Q: The target is a HEPN domain-containing protein from bacteria, possibly just one domain of it. Its sequence is MTTREDNPQDWFLFGADRLRGADVLFQAQGVTYLGIEALHEAVERYLKGYLVSKEQKLERTHDLARLLERAMAFDDGFEPYTLLADDLTQRFRAQHYPGGDLTDVGADYEALRKKAGDLIDLILKLTPQKHSK
The starting binder is a 93-residue minibinder that lays two helices on the target: DDDDRDEDLEKEERRLRKRIRWRRRVLRRRLAKFRKYLRKYRRYRRSGDDDDEAAIDRLRALLAFALADILYSLYKLKQYRSELREVREEKRQ

This is the structural model for those sequences.
Amino acid sequence: MTTREDNPQDWFLFGADRLRGADVLFQAQGVTYLGIEALHEAVERYLKGYLVSKEQKLERTHDLARLLERAMAFDDGFEPYTLLADDLTQRFRAQHYPGGDLTDVGADYEALRKKAGDLIDLILKLTPQKHSK
Amino acid sequence: DDDDRDEDLEKEERRLRKRIRWRRRVLRRRLAKFRKYLRKYRRYRRSGDDDDEAAIDRLRALLAFALADILYSLYKLKQYRSELREVREEKRQ
Repeated sequence: MTTREDNPQDWFLFGADRLRGADVLFQAQGVTYLGIEALHEAVERYLKGYLVSKEQKLERTHDLARLLERAMAFDDGFEPYTLLADDLTQRFRAQHYPGGDLTDVGADYEALRKKAGDLIDLILKLTPQKHSK
Repeated sequence: DDDDRDEDLEKEERRLRKRIRWRRRVLRRRLAKFRKYLRKYRRYRRSGDDDDEAAIDRLRALLAFALADILYSLYKLKQYRSELREVREEKRQ
């Protein structure tokens, strides 16, 4: 089945795939650079899916704080996640360049992952799946 | 009805105050990152060691991102503060 940019559930499909990947990597190897990227990519896809559900045009951006701020226009429940979104974005950017190390981007990963899960749960609660016939 | 209008304006003022508070917290974090990266960058540039070229290039990229984020945050704060002024002016009518 061809996925569609205007279907929130297809964005959530991509987000869930990345999240599963991040969790498998963590279970096998602990914190990794790829796991950091996958966690960021998961949250990005879920936030974009939410914005699509509100009939918003998507920006080509990896800045989760910007995406979250747009989501806050529709629900104040996103406000506690602003610092998480900024933190994920900073780690995502930093891990793309040699000259640093894993402790620079991987500190407190389990807490980060848990709060990202809470944000994803909120998105799914606010974007109920349409009933199909 | 004036009661419905007053409730809407109070709600909007509260929403804008929350956005200003959260944006200020994000701005403080991005300023701290900028200062941290700038301090590291100056240390590498002062040594003059060509073997540090990758670390210097990384810090240049991170400084550019941090600066862009700071400028965006200042723009959003200006926007929210202007909107808050408009709400407060409307409340006085």
What chemical problem does this site pose?

A: It is acidic and greasy at once. The target's helices present Glu69, Asp76, Glu79, Asp86 and Asp104, with Met72, Leu83 and Ala94 among them, and a loop adds Tyr97, Pro98, Gly99 and Gly100. A binder has to answer the negative charge without leaving the nonpolar patches poorly covered. Everything said here about structure and binding is inferred by computation; none of it has been observed in an experiment.

Q: Start with K33R. The binder's Lys33, on helix 1, makes no steady contact with the target. What consequence does this replacement have for binding?

A: Binding is predicted to become much stronger, so K33R is carried forward as the running best. The modelled Arg33 forms a salt bridge with the target's Asp86 and packs on its Gln90. The likely reason is that a positive charge which had no partner now has one.

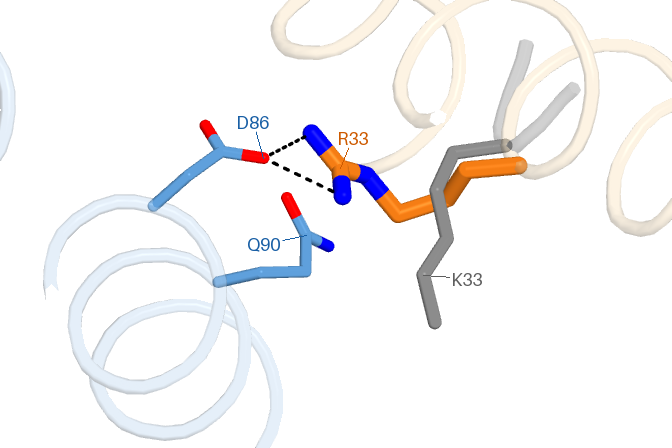
K33R in close-up, with the old side chain in gray, the new one in orange, and the target's Asp86 and Gln90 in blue. Only one of the repeated predictions is pictured each time, with dashes for its possible hydrogen bonds; the text goes by what most predictions agree on, which may be fewer bonds.

Q: Next is R58K, on helix 2. The binder's Arg58 hydrogen-bonds to the backbone of the target's Ala94 and Tyr97, packs on Tyr97, Gly99 and Gly100, and forms a salt bridge with Asp104. Should I prioritize R58K when choosing which binders to make?

A: No, deprioritize it; binding is predicted to fall, and the running best stays. Lys58 keeps the salt bridge with Asp104 and packs on Ala94, Tyr97 and Gly99, but the backbone hydrogen bonds disappear. Lysine matches arginine's charge but has fewer hydrogen-bonding groups, which probably accounts for the loss.

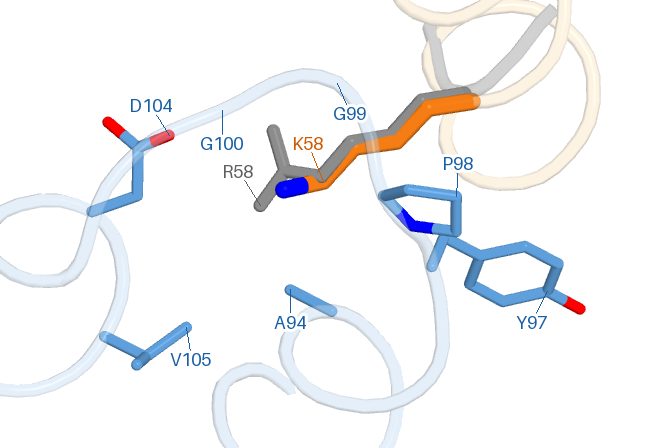
R58K in close-up, beside the target's Ala94, Tyr97, Gly99, Gly100 and Asp104.

Q: Back on helix 1, R33I replaces the binder's Arg33, which pairs with the target's Asp86 and packs on Gln90. In what direction, if any, would it move binding?

A: Downward, and by a large margin, according to the prediction. The running best keeps Arg33. The model doesn't settle on a trustworthy placement for this variant, so its new contacts can't be read. Isoleucine has no charge to offer Asp86, which may be the main cost.

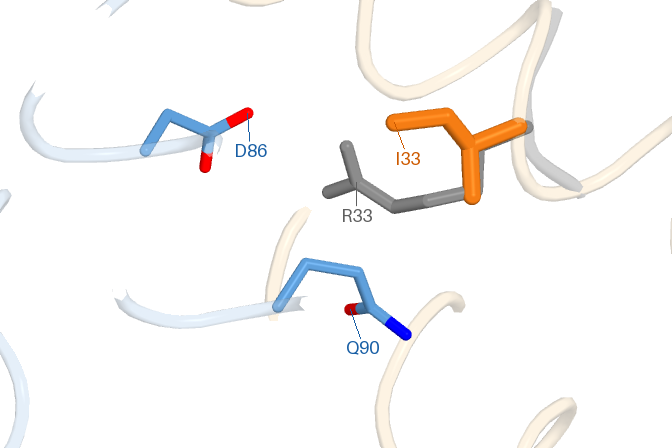
R33I laid onto the earlier design's pose, near the target's Asp86 and Gln90.

Q: Now a double replacement, K40L + R58K. The binder's Lys40, on helix 1, only grazes the target's Asp104, while Arg58 has the hydrogen bonds, packing and salt bridge described above. Does the pair make the association less stable?

A: Yes, the association is predicted to become less stable, and the running best is unchanged. Leu40 has no steady contact. Lys58 this time keeps a hydrogen bond to the backbone of Ala94 but loses the salt bridge with Asp104. R58K was already unfavorable alone, so it may explain the drop; what K40L adds can't be separated.

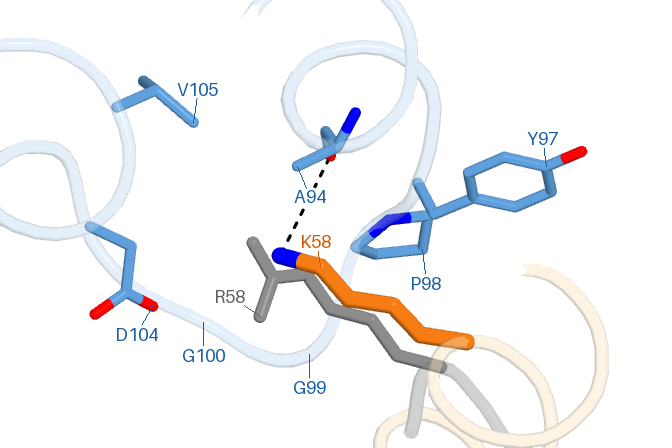
R58K from the double variant, shown with the target's Ala94, Tyr97, Gly99, Gly100 and Asp104.

Q: Take V26T. The binder's Val26, on helix 1, lightly touches the target's Thr82, Leu83 and Asp86. Is the variant predicted to strengthen or weaken binding?

A: Neither; predicted binding stays about the same, and Val26 remains. Thr26 lightly touches Leu83 and Asp86. The two side chains are similar in size, so trading a methyl for a hydroxyl probably changes little at such a loose contact.

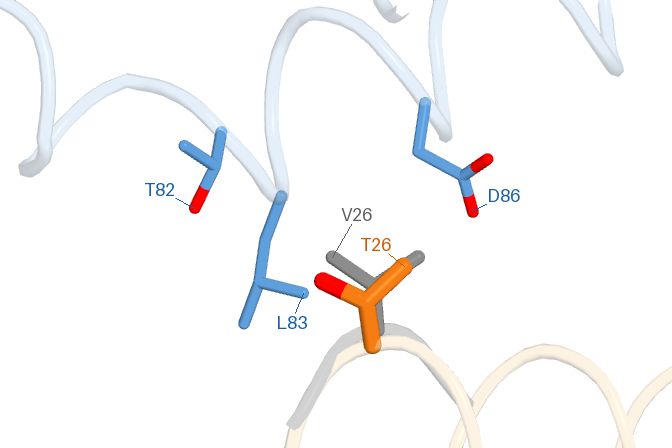
V26T in close-up, near the target's Thr82, Leu83 and Asp86.

Q: Position 58 again, with R58P. Arg58 still holds the target's Ala94 and Tyr97 backbone, the glycine loop and Asp104. What consequence does proline have for binding?

A: Binding is predicted to become much weaker, so Arg58 stays. Pro58 packs only on the target's Pro98. The binder's Lys36 picks up a salt bridge with Asp104, yet that doesn't rescue the design. Proline's side chain has neither charge nor hydrogen-bonding groups, so it likely can't do arginine's work.

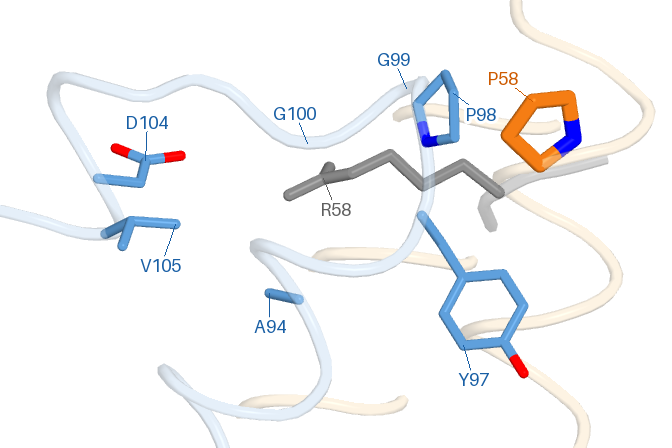
R58P in close-up, with the target's Tyr97, Pro98, Gly99 and Asp104.

Q: Consider R29K + L71A. The binder's Arg29, on helix 1, packs on the target's Leu83; Leu71, on helix 2, has no steady target contact. Should I prioritize this pair?

A: No particular reason; binding is predicted to be unchanged, and neither replacement is adopted. Lys29 lightly touches Leu83 and Asp86, and Ala71 still makes no steady contact. Position 29 keeps its positive charge, which may be enough there, though a pair can't show what each change does alone.

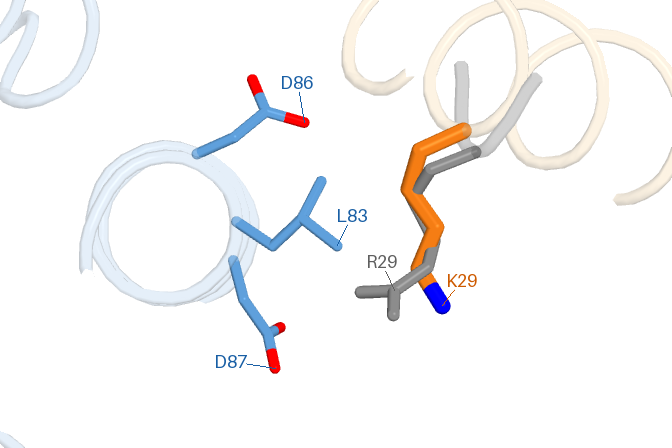
R29K from the double variant, near the target's Leu83 and Asp86.

Q: Y72H is on helix 2, where the binder's Tyr72 brushes the target's Arg66 and Glu69. In what direction, if any, would it move binding?

A: No direction; it is predicted to stay put, and the running best keeps Tyr72. His72 brushes Glu69 alone. One light contact replaces another, so a small effect is unsurprising.

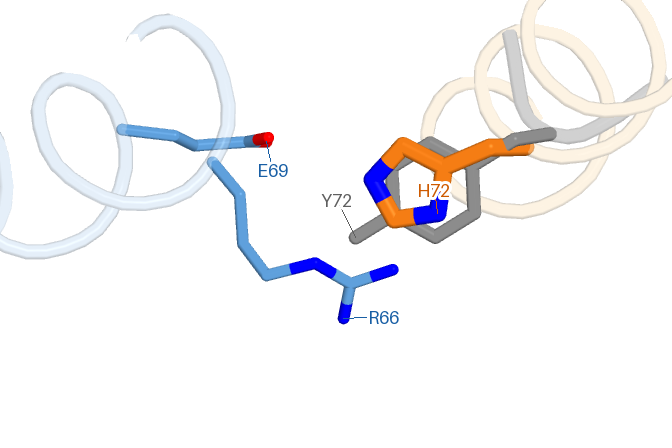
Y72H in close-up, with the target's Arg66 and Glu69.

Q: R58F puts an aromatic ring where Arg58 has its hydrogen bonds, its loop packing and its salt bridge with the target's Asp104. Does it make the association less stable?

A: Yes, the association is predicted to become far less stable, and Arg58 is retained. Phe58 packs on the target's Ala94 and Tyr97, so nonpolar contact survives. What goes is the polar half of arginine's role, and the ring probably can't make up for it. Lys36 again reaches Asp104 without saving the design.

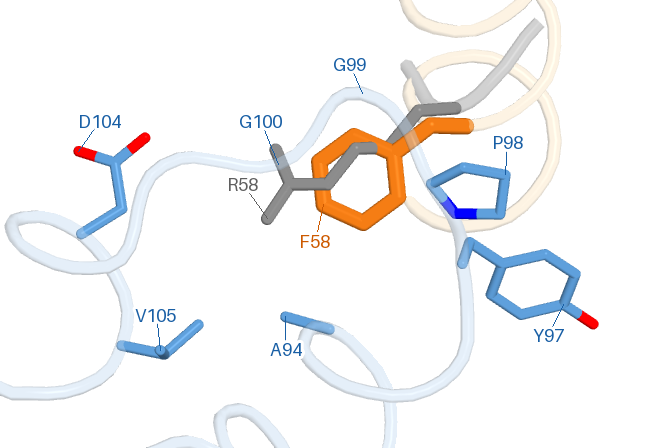
R58F in close-up, near the target's Ala94, Tyr97 and Asp104.

Q: A55K is near the start of helix 2, where the binder's Ala55 packs on the target's Gly99. Is it predicted to strengthen or weaken binding?

A: Neither; predicted binding stays about the same, and Ala55 remains. Lys55 also packs on Gly99. The modelled salt bridge between the binder's Arg58 and Asp104 is lost, yet the prediction doesn't fall. The contacts don't explain that, and it warns against resting Arg58's whole value on one salt bridge.

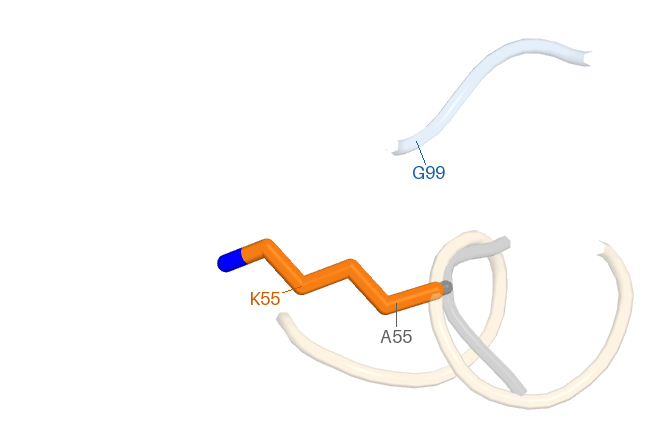
A55K in close-up, beside the target's Gly99.

Q: Return to position 26 with V26L. Val26 still only grazes the target's Thr82, Leu83 and Asp86. What consequence does leucine have for binding?

A: Binding is predicted to become stronger. V26L joins K33R in the running best. Leu26 packs on the target's Thr82 and Asp86 where valine made only light contact. The larger nonpolar side chain probably fills the space better, which also fits threonine, no larger than valine, having brought no gain.

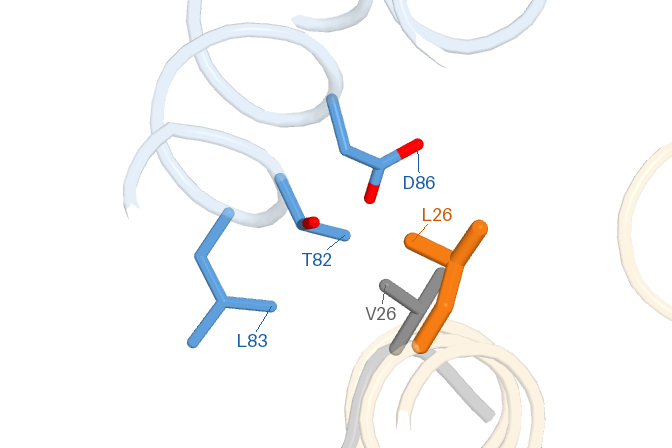
V26L in close-up, with the target's Thr82, Leu83 and Asp86.

Q: Now R19L + R33Y, both on helix 1. The binder's Arg19 packs on the target's Met72, and Arg33 pairs with Asp86 and packs on Gln90. Should I prioritize the pair?

A: No, deprioritize it; binding is predicted to fall, and both arginines stay. Leu19 only touches Glu69 lightly. Tyr33 still packs on Gln90 but has no salt bridge with Asp86. Two positive charges leave an acidic surface, a plausible cause, though the pair doesn't show which loss matters more.

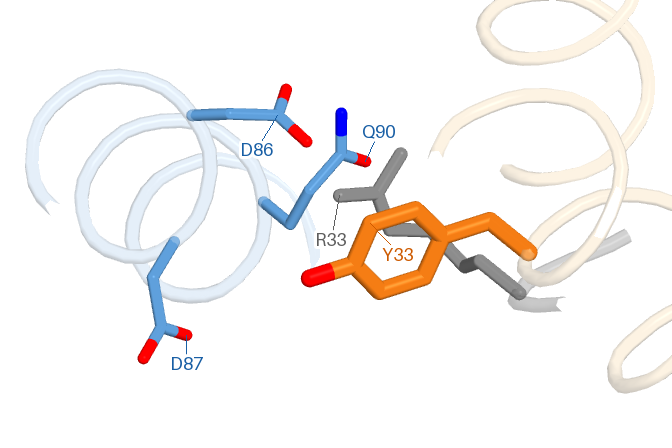
R33Y from the double variant, near the target's Asp86 and Gln90.

Q: K40E reverses a charge on helix 1. In the running best, the binder's Lys40 forms a salt bridge with the target's Asp104. In what direction, if any, would this move binding?

A: No direction; it is predicted to stay put, and Lys40 remains. Glu40 makes no steady contact. Losing a salt bridge might be expected to cost something, and the contacts don't show why it doesn't. Perhaps Lys40 contributes little.

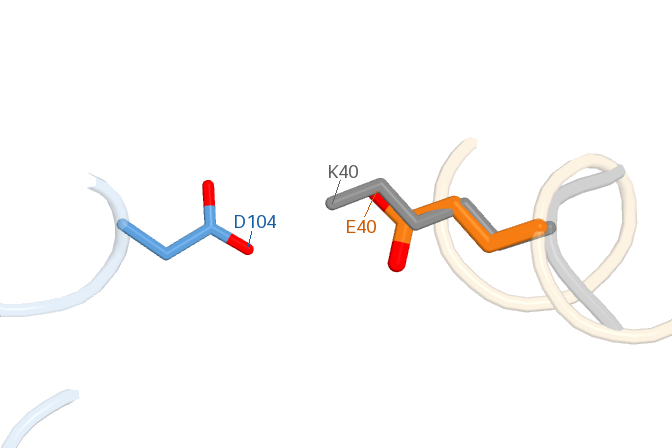
K40E in close-up, near the target's Asp104.

Q: Next, K18R + Y37F, again on helix 1. The binder's Lys18 forms a salt bridge with the target's Asp76, and Tyr37 hydrogen-bonds to Gln90. Does the pair make the association less stable?

A: No, the association is predicted to become more stable, and both replacements enter the running best. Arg18 pairs with Asp76 and Glu79 and packs on Glu79. Phe37 trades the hydrogen bond for packing on Gln90. Arginine's wider reach across two acids may help, but the credit can't be divided between the two.

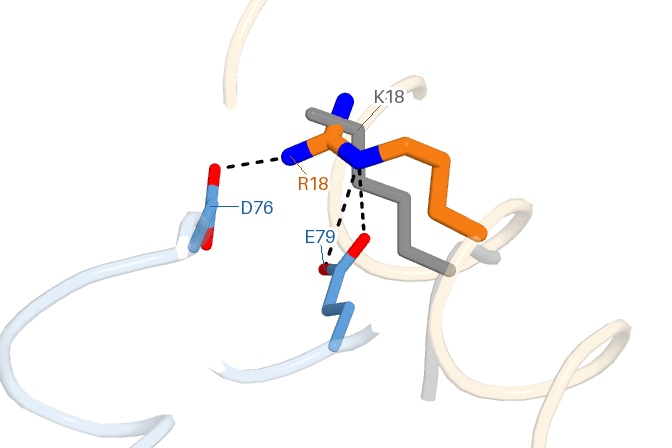
K18R from the double variant, with the target's Asp76 and Glu79.

Q: K76L is on helix 2, where the binder's Lys76 packs on the target's Glu69 and forms a salt bridge with it. Is it predicted to strengthen or weaken binding?

A: Neither; predicted binding stays about the same, so Lys76 is kept. Leu76 still packs on Glu69 but can't pair with its charge. Other positively charged binder residues lie nearby, including Arg23, which may soften the loss.

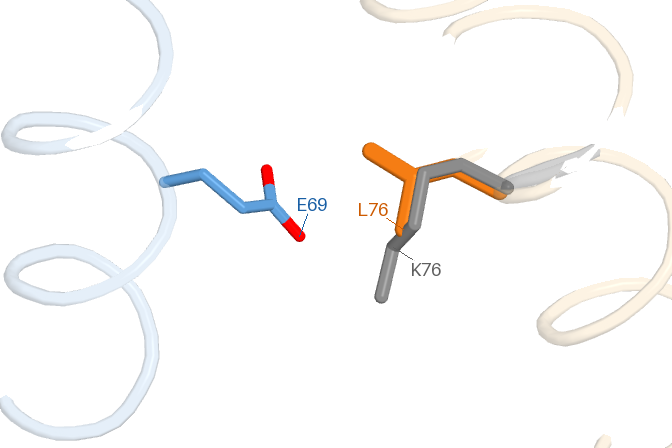
K76L in close-up, beside the target's Glu69.

Q: What if K76L comes with L16W? The binder's Leu16, on helix 1, has no steady target contact, and Lys76 is paired with Glu69 as before. What consequence does L16W + K76L have for binding?

A: None; binding is predicted to be unchanged, and the running best stands. Trp16 still finds no steady contact, and Leu76 again packs on Glu69 without a salt bridge. Added bulk probably does little where it doesn't reach the target.

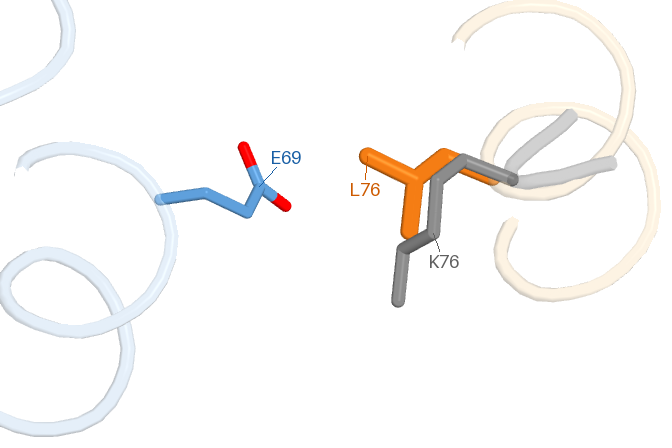
K76L from the variant that also has L16W, near the target's Glu69.

Q: And D8E, near the start of helix 1, where the binder's Asp8 has no steady target contact? Should I prioritize it?

A: No particular reason; binding is predicted to be unchanged, and Asp8 stays. Glu8 makes no steady contact either. The charge is the same and the position is away from the interface, so little change is to be expected.

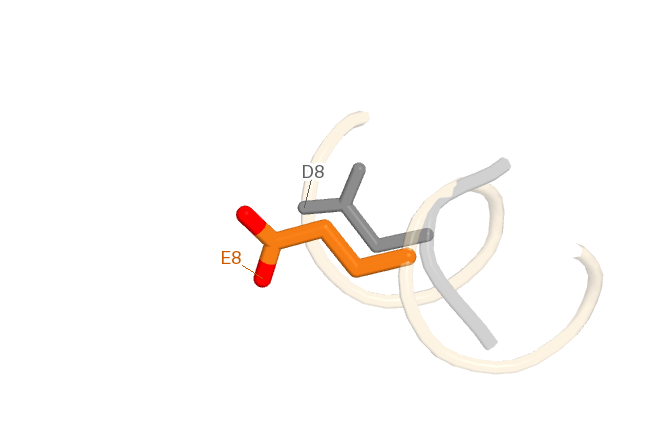
D8E in close-up, with no target residue close enough to draw.

Q: Which design stands at the end?

A: The one carrying K18R, V26L, K33R and Y37F, predicted to bind much better than the start: DDDDRDEDLEKEERRLRRRIRWRRRLLRRRLARFRKFLRKYRRYRRSGDDDDEAAIDRLRALLAFALADILYSLYKLKQYRSELREVREEKRQ

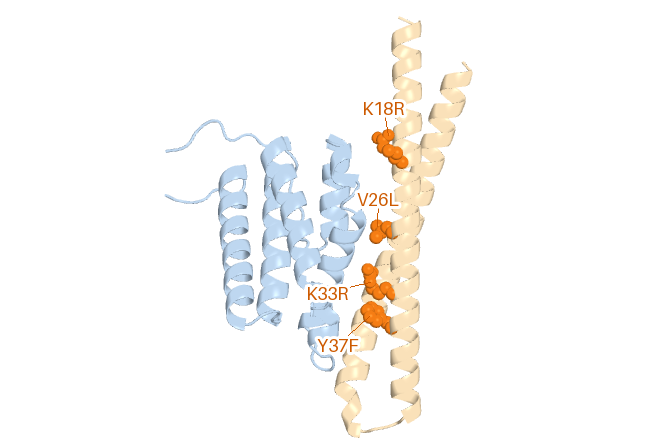
The whole final complex, with the target in pale blue, the binder in pale orange, and the side chains that differ from the start as orange spheres.

Q: So what does this target want from a binder?

A: The predictions favor arginine at two positions above all. At 33 it meets the target's Asp86 and Gln90; lysine and isoleucine both fare much worse, and tyrosine also loses ground, though alongside R19L. At 58 it joins the Ala94 and Tyr97 backbone, the glycine loop and Asp104; lysine falls short, and proline and phenylalanine fall much further. So charge alone doesn't suffice there, and neither does packing alone.

Position 26 favors a nonpolar side chain large enough to pack near Thr82 and Asp86: leucine beats valine, while threonine merely equals it. Arginine at 18, facing Asp76 and Glu79, and phenylalanine at 37, against Gln90, look favorable as a pair, with their separate shares unknown.

Positions 8, 40, 55, 72 and 76 tolerate the single replacements tried, so they are poor places to expect gains from similar changes. What to avoid is giving up arginine at 33 or 58, or counting every modelled salt bridge as valuable: those of Lys40 and Lys76 can go with little predicted cost.